The target is a protein-tyrosine-phosphatase from Synergistales, or possibly one domain of it. The binding site spans helices and neighbouring loops, and mixes aromatic and aliphatic side chains with charged ones.

Target sequence: MPKMLFVCSGNTCRSPMAAALMKKALKERGIEGWTVSSAGLMAVPGIPASENAKKALLEDHGLKIDDHLSRTVDLSMVAEHDYVIAMTLRHAQWLISRFGQHKDKIYFIGELLSDEVKDAVAEYLSAKDPYSLRYMRLYEEKIKPYEVEDPYGSDLEVYKKVAGQIWQYCCKIADLIKNEGHLPPKTL

Starting design, a 65-residue minibinder: QKLTLKQMEERIEEAFENADEDDEFMKEMKKAYEKRKEAALKSNDEELSEEFILAVKFFYYFFLN

Predicted starting complex, target first:
Amino acid sequence: MPKMLFVCSGNTCRSPMAAALMKKALKERGIEGWTVSSAGLMAVPGIPASENAKKALLEDHGLKIDDHLSRTVDLSMVAEHDYVIAMTLRHAQWLISRFGQHKDKIYFIGELLSDEVKDAVAEYLSAKDPYSLRYMRLYEEKIKPYEVEDPYGSDLEVYKKVAGQIWQYCCKIADLIKNEGHLPPKTL
Amino acid sequence: QKLTLKQMEERIEEAFENADEDDEFMKEMKKAYEKRKEAALKSNDEELSEEFILAVKFFYYFFLN
């Protein structure tokens, strides 16, 4: 049974919303046998999803995440999941840095949405000097537009916008799964 | 809410002050940021000022988002 793990920083906003929205996108397409969960890079364990994350999902998507409790990503979680999907490039880099033996299952979410982004991410991750102007421009132009903005501390309308963005991404990912049975392999 | 360039600089510099001593990403970020800031401040070169603006936006969104 394929296992998918969404990862953000705190596991109270972006990744719990992503996990719930991904389950909905799979269910709408009749896709069964997948598990979807979430974790955070720097999570305080046992914290509920933020109030605005709960409201945004309920009001716009009919989903309840009231039972969610935050947890910190670790090696056993990464090892047991088939796909680890980070909400930003930095989140993906952090995961690859700490869990390098599992790098082939760790994605920045944008890699799944566009071949251009996938190629840009591969180029960026291979950089010897990622703080050069070339790589800062590569990030700004090709990668940043696909990153999921951190809504923490913002009003409900920002959370709804972020949830809507995540929903569009989850629908595209669910379409890939419906057509192929799996996510695309990482490009070397 | 849209931050000004100056507000982004302030948040980046706060992140440097609050970073763990063993955070190698933050050390590399700080070194690159300070080098470009110093170059822009010492120069009337418009290209160096534009390069610093790009770096401020990059460090804010890449590391603090």
């Amino acid at each position: 049974m394929p296992k998918m793990l969404f990862v953000c920083s705190g596991n109270t906003c972006r990744s719990p919303m992503a996990a719930a929205l991904m389950k909905k996108a799979l269910k709408e397409r009749g896709i069964e046998g997948w598990t979807v969960s979430s974790a955070g890079l720097m999570a305080v364990p046992g914290i509920p999803a933020s109030e605005n994350a709960k409201k945004a999902l309920l009001e716009d998507h009919g989903l309840k995440i009231d039972d969610h409790l935050s947890r910190t990503v670790d090696l056993s979680m990464v090892a047991e999941h088939d796909y680890v999907i980070a909400m930003t490039l930095r989140h993906a880099q952090w995961l690859i840095s700490r869990f390098g033996q599992h790098k082939d299952k760790i994605y920045f979410i944008g890699e799944l949405l566009s071949d251009e982004v996938k190629d840009a991410v591969a180029e960026y991750l291979s950089a010897k000097d990622p703080y050069s102007l070339r790589y800062m421009r590569l990030y700004e132009e090709k990668i940043k537009p696909y990153e999921v903005e951190d809504p923490y501390g913002s009003d409900l309308e920002v959370y709804k916008k972020v949830a809507g963005q995540i929903w569009q991404y989850c629908c595209k990912i669910a379409d890939l799964i419906k057509n192929e049975g799996h996510l695309p392999p990482k490009t070397l | 809410q849209k931050l000004t360039l100056k507000q982004m600089e302030e948040r980046i510099e706060e992140a440097f002050e609050n970073a763990d001593e063993d955070d190698e990403f933050m050390k590399e970020m700080k070194k690159a940021y300070e080098k470009r800031k110093e170059a822009a401040l010492k120069s009337n070169d418009e290209e160096l000022s534009e390069e610093f603006i790009l770096a401020v936006k990059f460090f804010y969104y890449f590391f603090l988002n």

All structures and binding changes described here are computed, not measured.

At the start, the binder's helix 3 lays L54, A55, F58 and F62 across a largely hydrophobic target patch that includes Y131, M136 and Y139. Helix 2 of the binder meets target Y131 and L133, and its terminal N65 reaches target E149 and D150. Each variant is made from, and compared with, the incumbent, the best design so far.

The R36→M variant, modelled with the target, is seemingly no different as a binder. In the starting design, this helix 2 arginine hydrogen-bonds to the backbone of target Y131 and rests against L133. The methionine cannot be placed reliably, but the tie suggests that the arginine's hydrogen bond is dispensable. The starting design remains the incumbent.

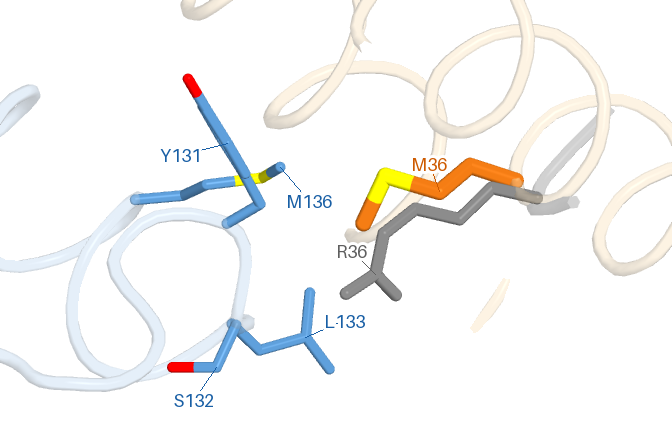
R36→M near target Y131, L133 and M136, with the old side chain gray, the new one orange and target residues blue. These views use one predicted model apiece and draw its polar contacts as dashes; the text follows the consensus of the predictions, so the two can differ.

In a word, the prediction for E28→F, F58→M, F62→D and F63→Q together is worse. Binder E28, on helix 2, originally touches target Y131, while the helix 3 phenylalanines between them cover target L89, R90, Y124, Y131, M136 and Y139. The replacements have uncertain positions. Stripping aromatic rings from this face and adding a charge plausibly costs hydrophobic packing, though no single mutation can be blamed. None is kept.

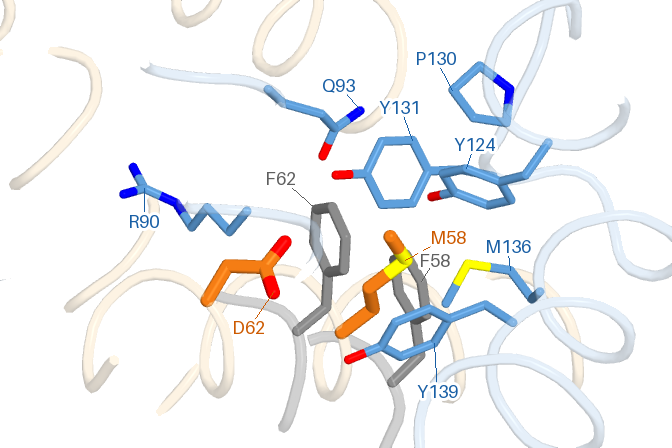
F62→D and F58→M, with target residues including R90, Y124, Y131, M136 and Y139.

For binding to this target, F58→Y is computed to be unfavorable. The incumbent's F58 sits among target Y124, Y131, M136 and Y139. Tyrosine adds only a hydroxyl, which may lack room or a hydrogen-bond partner there, although the model gives no dependable placement to confirm this. The phenylalanine stays.

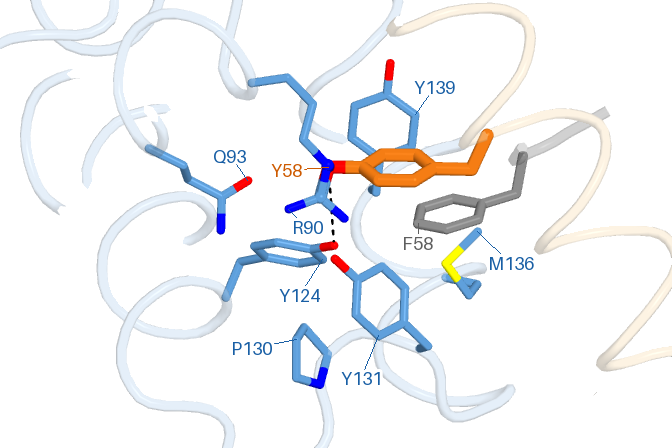
F58→Y, with target residues including Y124, Y131, M136 and Y139.

Y61→H, near the end of helix 3, is annotated as affinity-enhancing in the model. The tyrosine leans only on target K144. Histidine keeps that contact, packs against target Y139 and E140, and hydrogen-bonds to E140. The binder's backbone also gains hydrogen bonds, from position 61 to target Y139 and from position 58 to target E140. A smaller ring whose nitrogens can donate or accept hydrogen bonds seems to suit this polar edge of the patch. The variant becomes the incumbent.

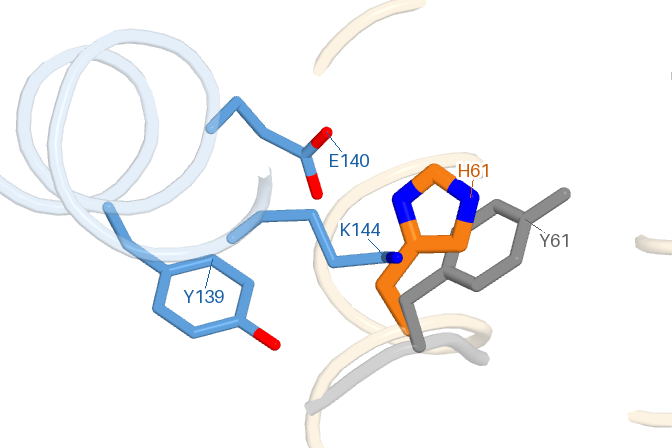
Y61→H beside target Y139, E140 and K144.

Taken on its own, H61→F is predicted to disfavor binding strongly. Phenylalanine cannot reproduce the histidine's side-chain hydrogen bond to target E140, and it finds no well-defined position. Since tyrosine also trails histidine, an aromatic ring alone appears insufficient here: its size or its nitrogens probably matter. The binder retains H61.

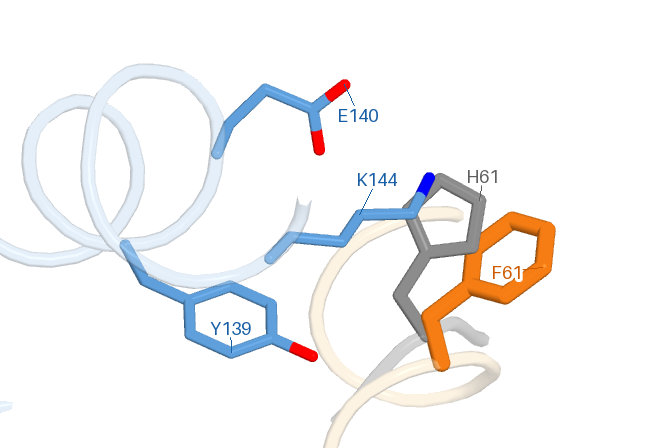
H61→F beside target Y139, E140 and K144.

The variant combining R36→E, E51→Q, F62→M and N65→I, modelled in the complex, is seemingly a weaker binder. Binder positions 36 and 51 still touch target L133, but 36 loses target M136. Where F62 covers target L89, R90 and Y139, methionine reaches only Y139. At the binder's terminus, N65 lies against target E149 and hydrogen-bonds to the D150 backbone, whereas isoleucine merely grazes target R14, T88, H91 and K144. Elsewhere, binder A32 and F59 gain packing and F63 loses some. The losses at 62 and 65 are plausible causes, but neither is tested alone. The incumbent is unchanged.

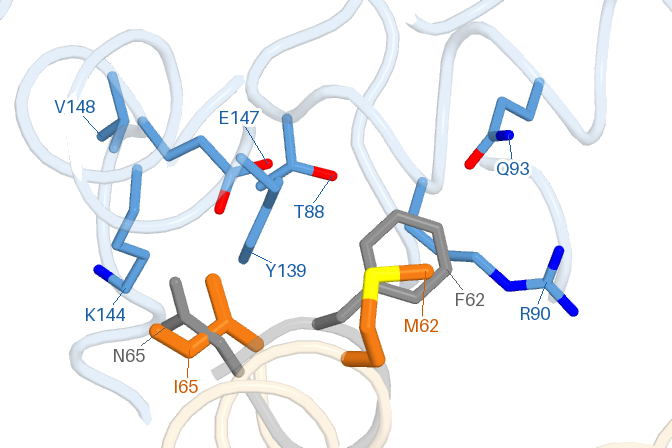
F62→M and N65→I, with target residues including T88, R90, Y139 and K144.

Summed up briefly, the prediction for F58→I is far worse. In the incumbent, F58 packs against target Y131, M136 and Y139; where isoleucine would sit is unclear. It is hydrophobic too, but shorter, branched near the backbone and without a flat face. Together with the tyrosine result, this suggests that the site favors both the shape and the nonpolar character of phenylalanine. The mutation is dropped.

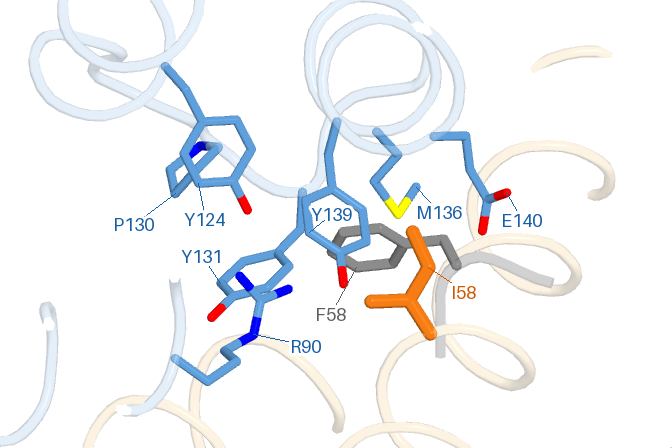
F58→I, with target residues including Y131, M136, Y139 and E140.

Against this target, F25→E in helix 2 is predicted to be favorable. The phenylalanine touches target Y131, while glutamate instead forms a salt bridge with target R90. Binder F59 picks up a contact with Y131, so that target ring keeps a hydrophobic partner. A polar side chain appears better suited to this spot beside an arginine, although the result does not separate charge from polarity. The mutation is carried forward.

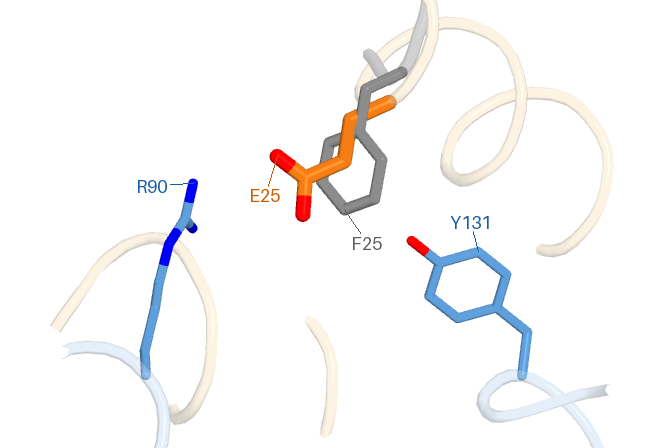
F25→E beside target R90 and Y131.

The computed annotation for R36→F, N44→G, L54→F and L64→F together is affinity-enhancing. Binder F36 gives up the arginine's hydrogen bond to the target Y131 backbone but still packs against L133 and M136. On helix 3, F54 retains the leucine's contacts with target M136, R137 and E140 and extends to L133. Binder G44, in a loop, makes no lasting contact, and F64 only brushes target D150.

Hydrogen bonds also appear from binder E25 to target Y131 and from binder H61 to target Y139 and E147. Meanwhile, binder A55 loses target M136, and binder F58 loses target Y124 and its backbone bond to E140. Broader hydrophobic cover of target L133 and M136 could explain the gain, but the credit belongs to the set, which passes whole into the incumbent.

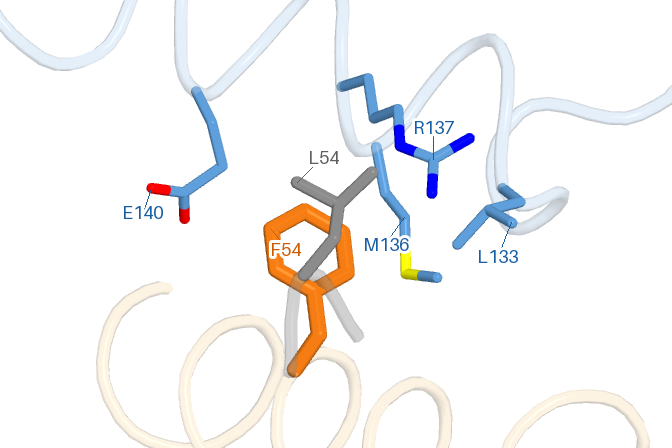
L54→F beside target L133, M136, R137 and E140.

By itself, Y60→N appears binding-neutral in the model. Although this helix 3 position lies between interface residues, neither side chain engages the target consistently, which probably explains the indifference. The incumbent keeps Y60.

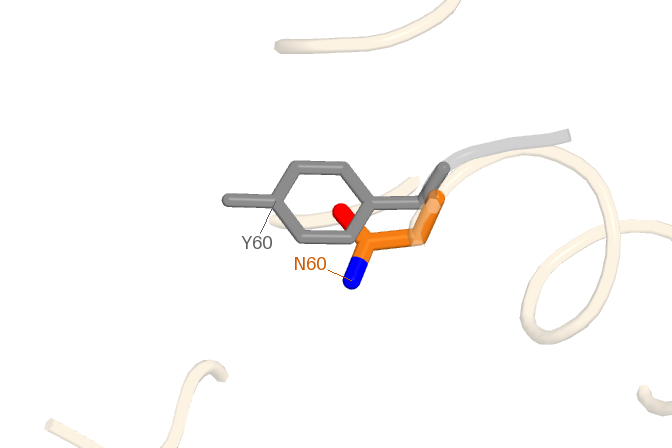
Y60→N, with no target residue close enough to draw.

Modelled with the target, the L48→A variant seemingly binds about as well as the incumbent. Neither leucine nor alanine makes a stable target contact from this early part of helix 3, so trimming the side chain takes nothing obvious from the interface. The mutation is not adopted.

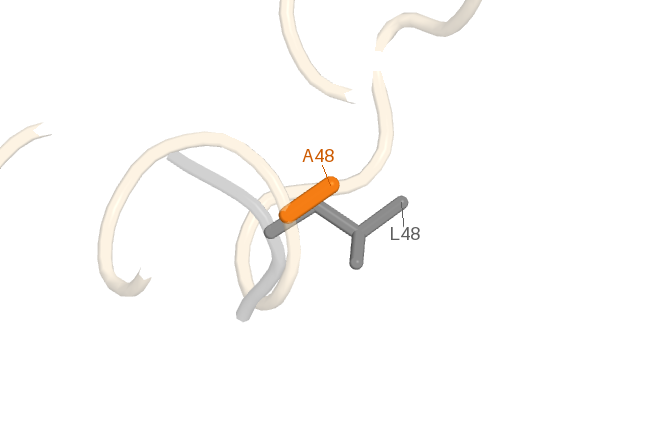
L48→A, with no target residue close enough to draw.

One word for the predicted effect of D20→P, K27→P, E47→K and F63→I is better. None of these binder positions holds a steady target contact before or after: 20 is in a loop, 27 in helix 2, and 47 and 63 in helix 3. Between the new prolines, however, binder D22 gains a backbone hydrogen bond to target R98, and binder D23 a salt bridge to target R90. Proline restricts the backbone and might help present this acidic loop to the arginines, but that is an inference, and no variant isolates it. All four mutations join the incumbent.

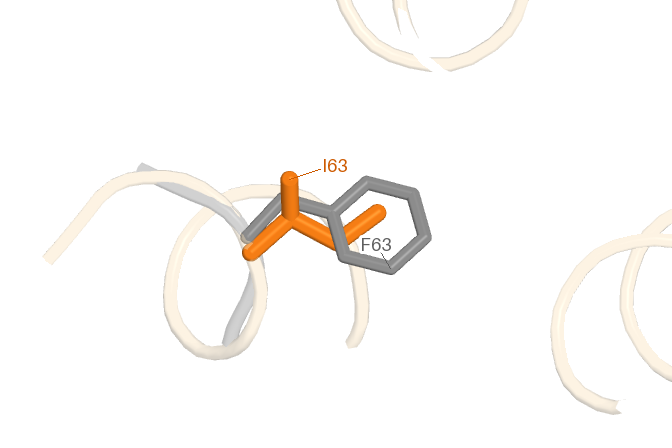
F63→I, with no target residue close enough to draw.

E25→Q has essentially no predicted effect on binding to the target. In the current incumbent, E25 lies against target Q93, hydrogen-bonds to S97 and forms a salt bridge with R98. Glutamine keeps target Q93 and turns to Y131 for packing and a hydrogen bond. Binder P20 and D23 gain contact with target W94, while binder D22 trades its backbone bond to target R98 for packing. These exchanges may offset one another, and the charge at 25 seems unnecessary in this setting. The glutamate stays.

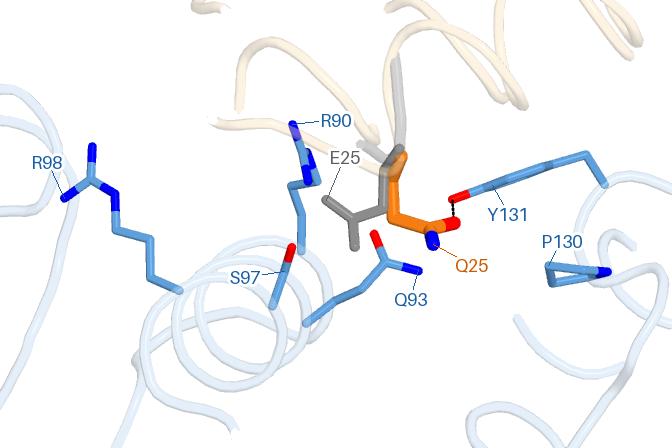
E25→Q, with target residues including Q93, S97, R98 and Y131.

E25→N is annotated as affinity-neutral by the model. Of the glutamate's contacts, the shorter asparagine keeps only target Q93. Binder E24 now bonds to target S97 through its backbone, binder P20 and D23 meet target W94, and binder D22 loses its backbone bond to target R98. The region appears able to rearrange around different polar side chains. The incumbent stands.

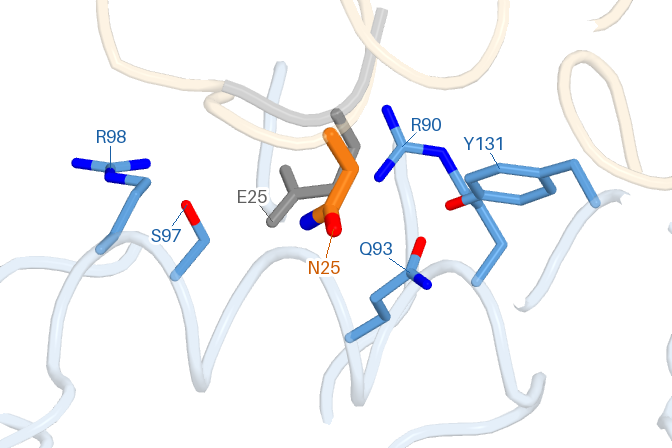
E25→N, with target residues including Q93, S97 and R98.

Considered alone, D22→E is expected to leave binding about the same. The aspartate in the binder's loop holds target R98 through a salt bridge and a backbone hydrogen bond, whereas the longer glutamate simply rests against it. The contacts do not explain why that loss costs so little. The binder keeps D22.

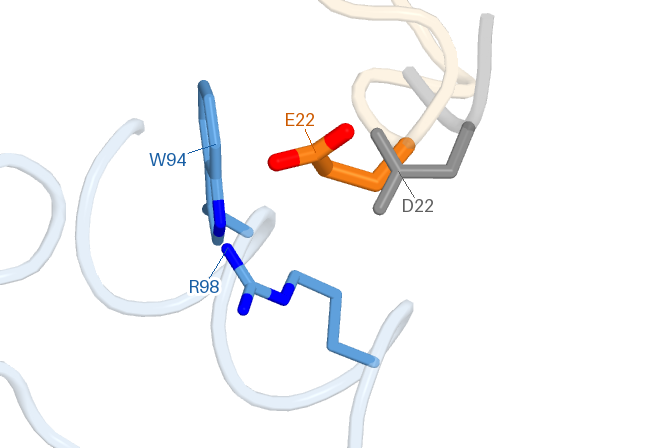
D22→E beside target W94 and R98.

The best design overall carries D20→P, F25→E, K27→P, R36→F, N44→G, E47→K, L54→F, Y61→H, F63→I and L64→F. It is predicted to be a far better binder than the starting design, and its interface is modelled with confidence.

Final sequence: QKLTLKQMEERIEEAFENAPEDDEEMPEMKKAYEKFKEAALKSGDEKLSEEFIFAVKFFYHFIFN

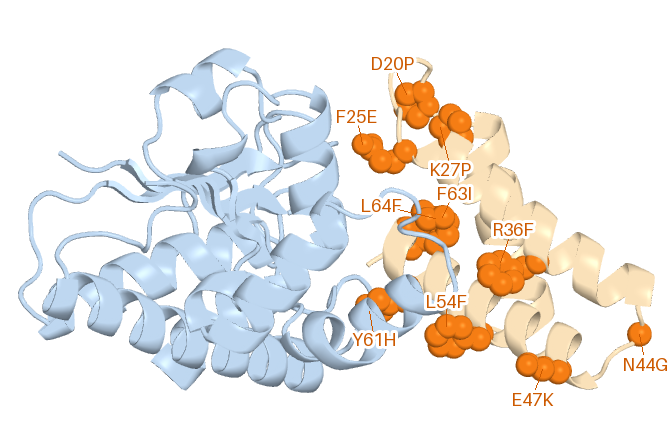
The final complex, with the target pale blue, the binder pale orange and side chains that differ from the start as orange spheres.

The predictions favor a binder with an aromatic face over target Y131, L133, M136 and Y139. The clearest preferences are phenylalanine at binder position 58 and histidine at 61, which ends up hydrogen-bonded to target Y139 and E147. Binder F36, F54 and F62 extend the hydrophobic face, and binder N65 bonds to the target D150 backbone, though support for these comes only from combined mutations.

Facing target R90, Q93, S97 and R98, the favored design offers an acidic loop at binder positions 22 and 23 and a polar residue at 25, where glutamate, glutamine and asparagine fare alike. Binder positions 48 and 60 tolerate the changes tried. The predictions argue against tyrosine or isoleucine at 58, phenylalanine or tyrosine at 61, phenylalanine at 25 and, less certainly, giving up the ring at 62.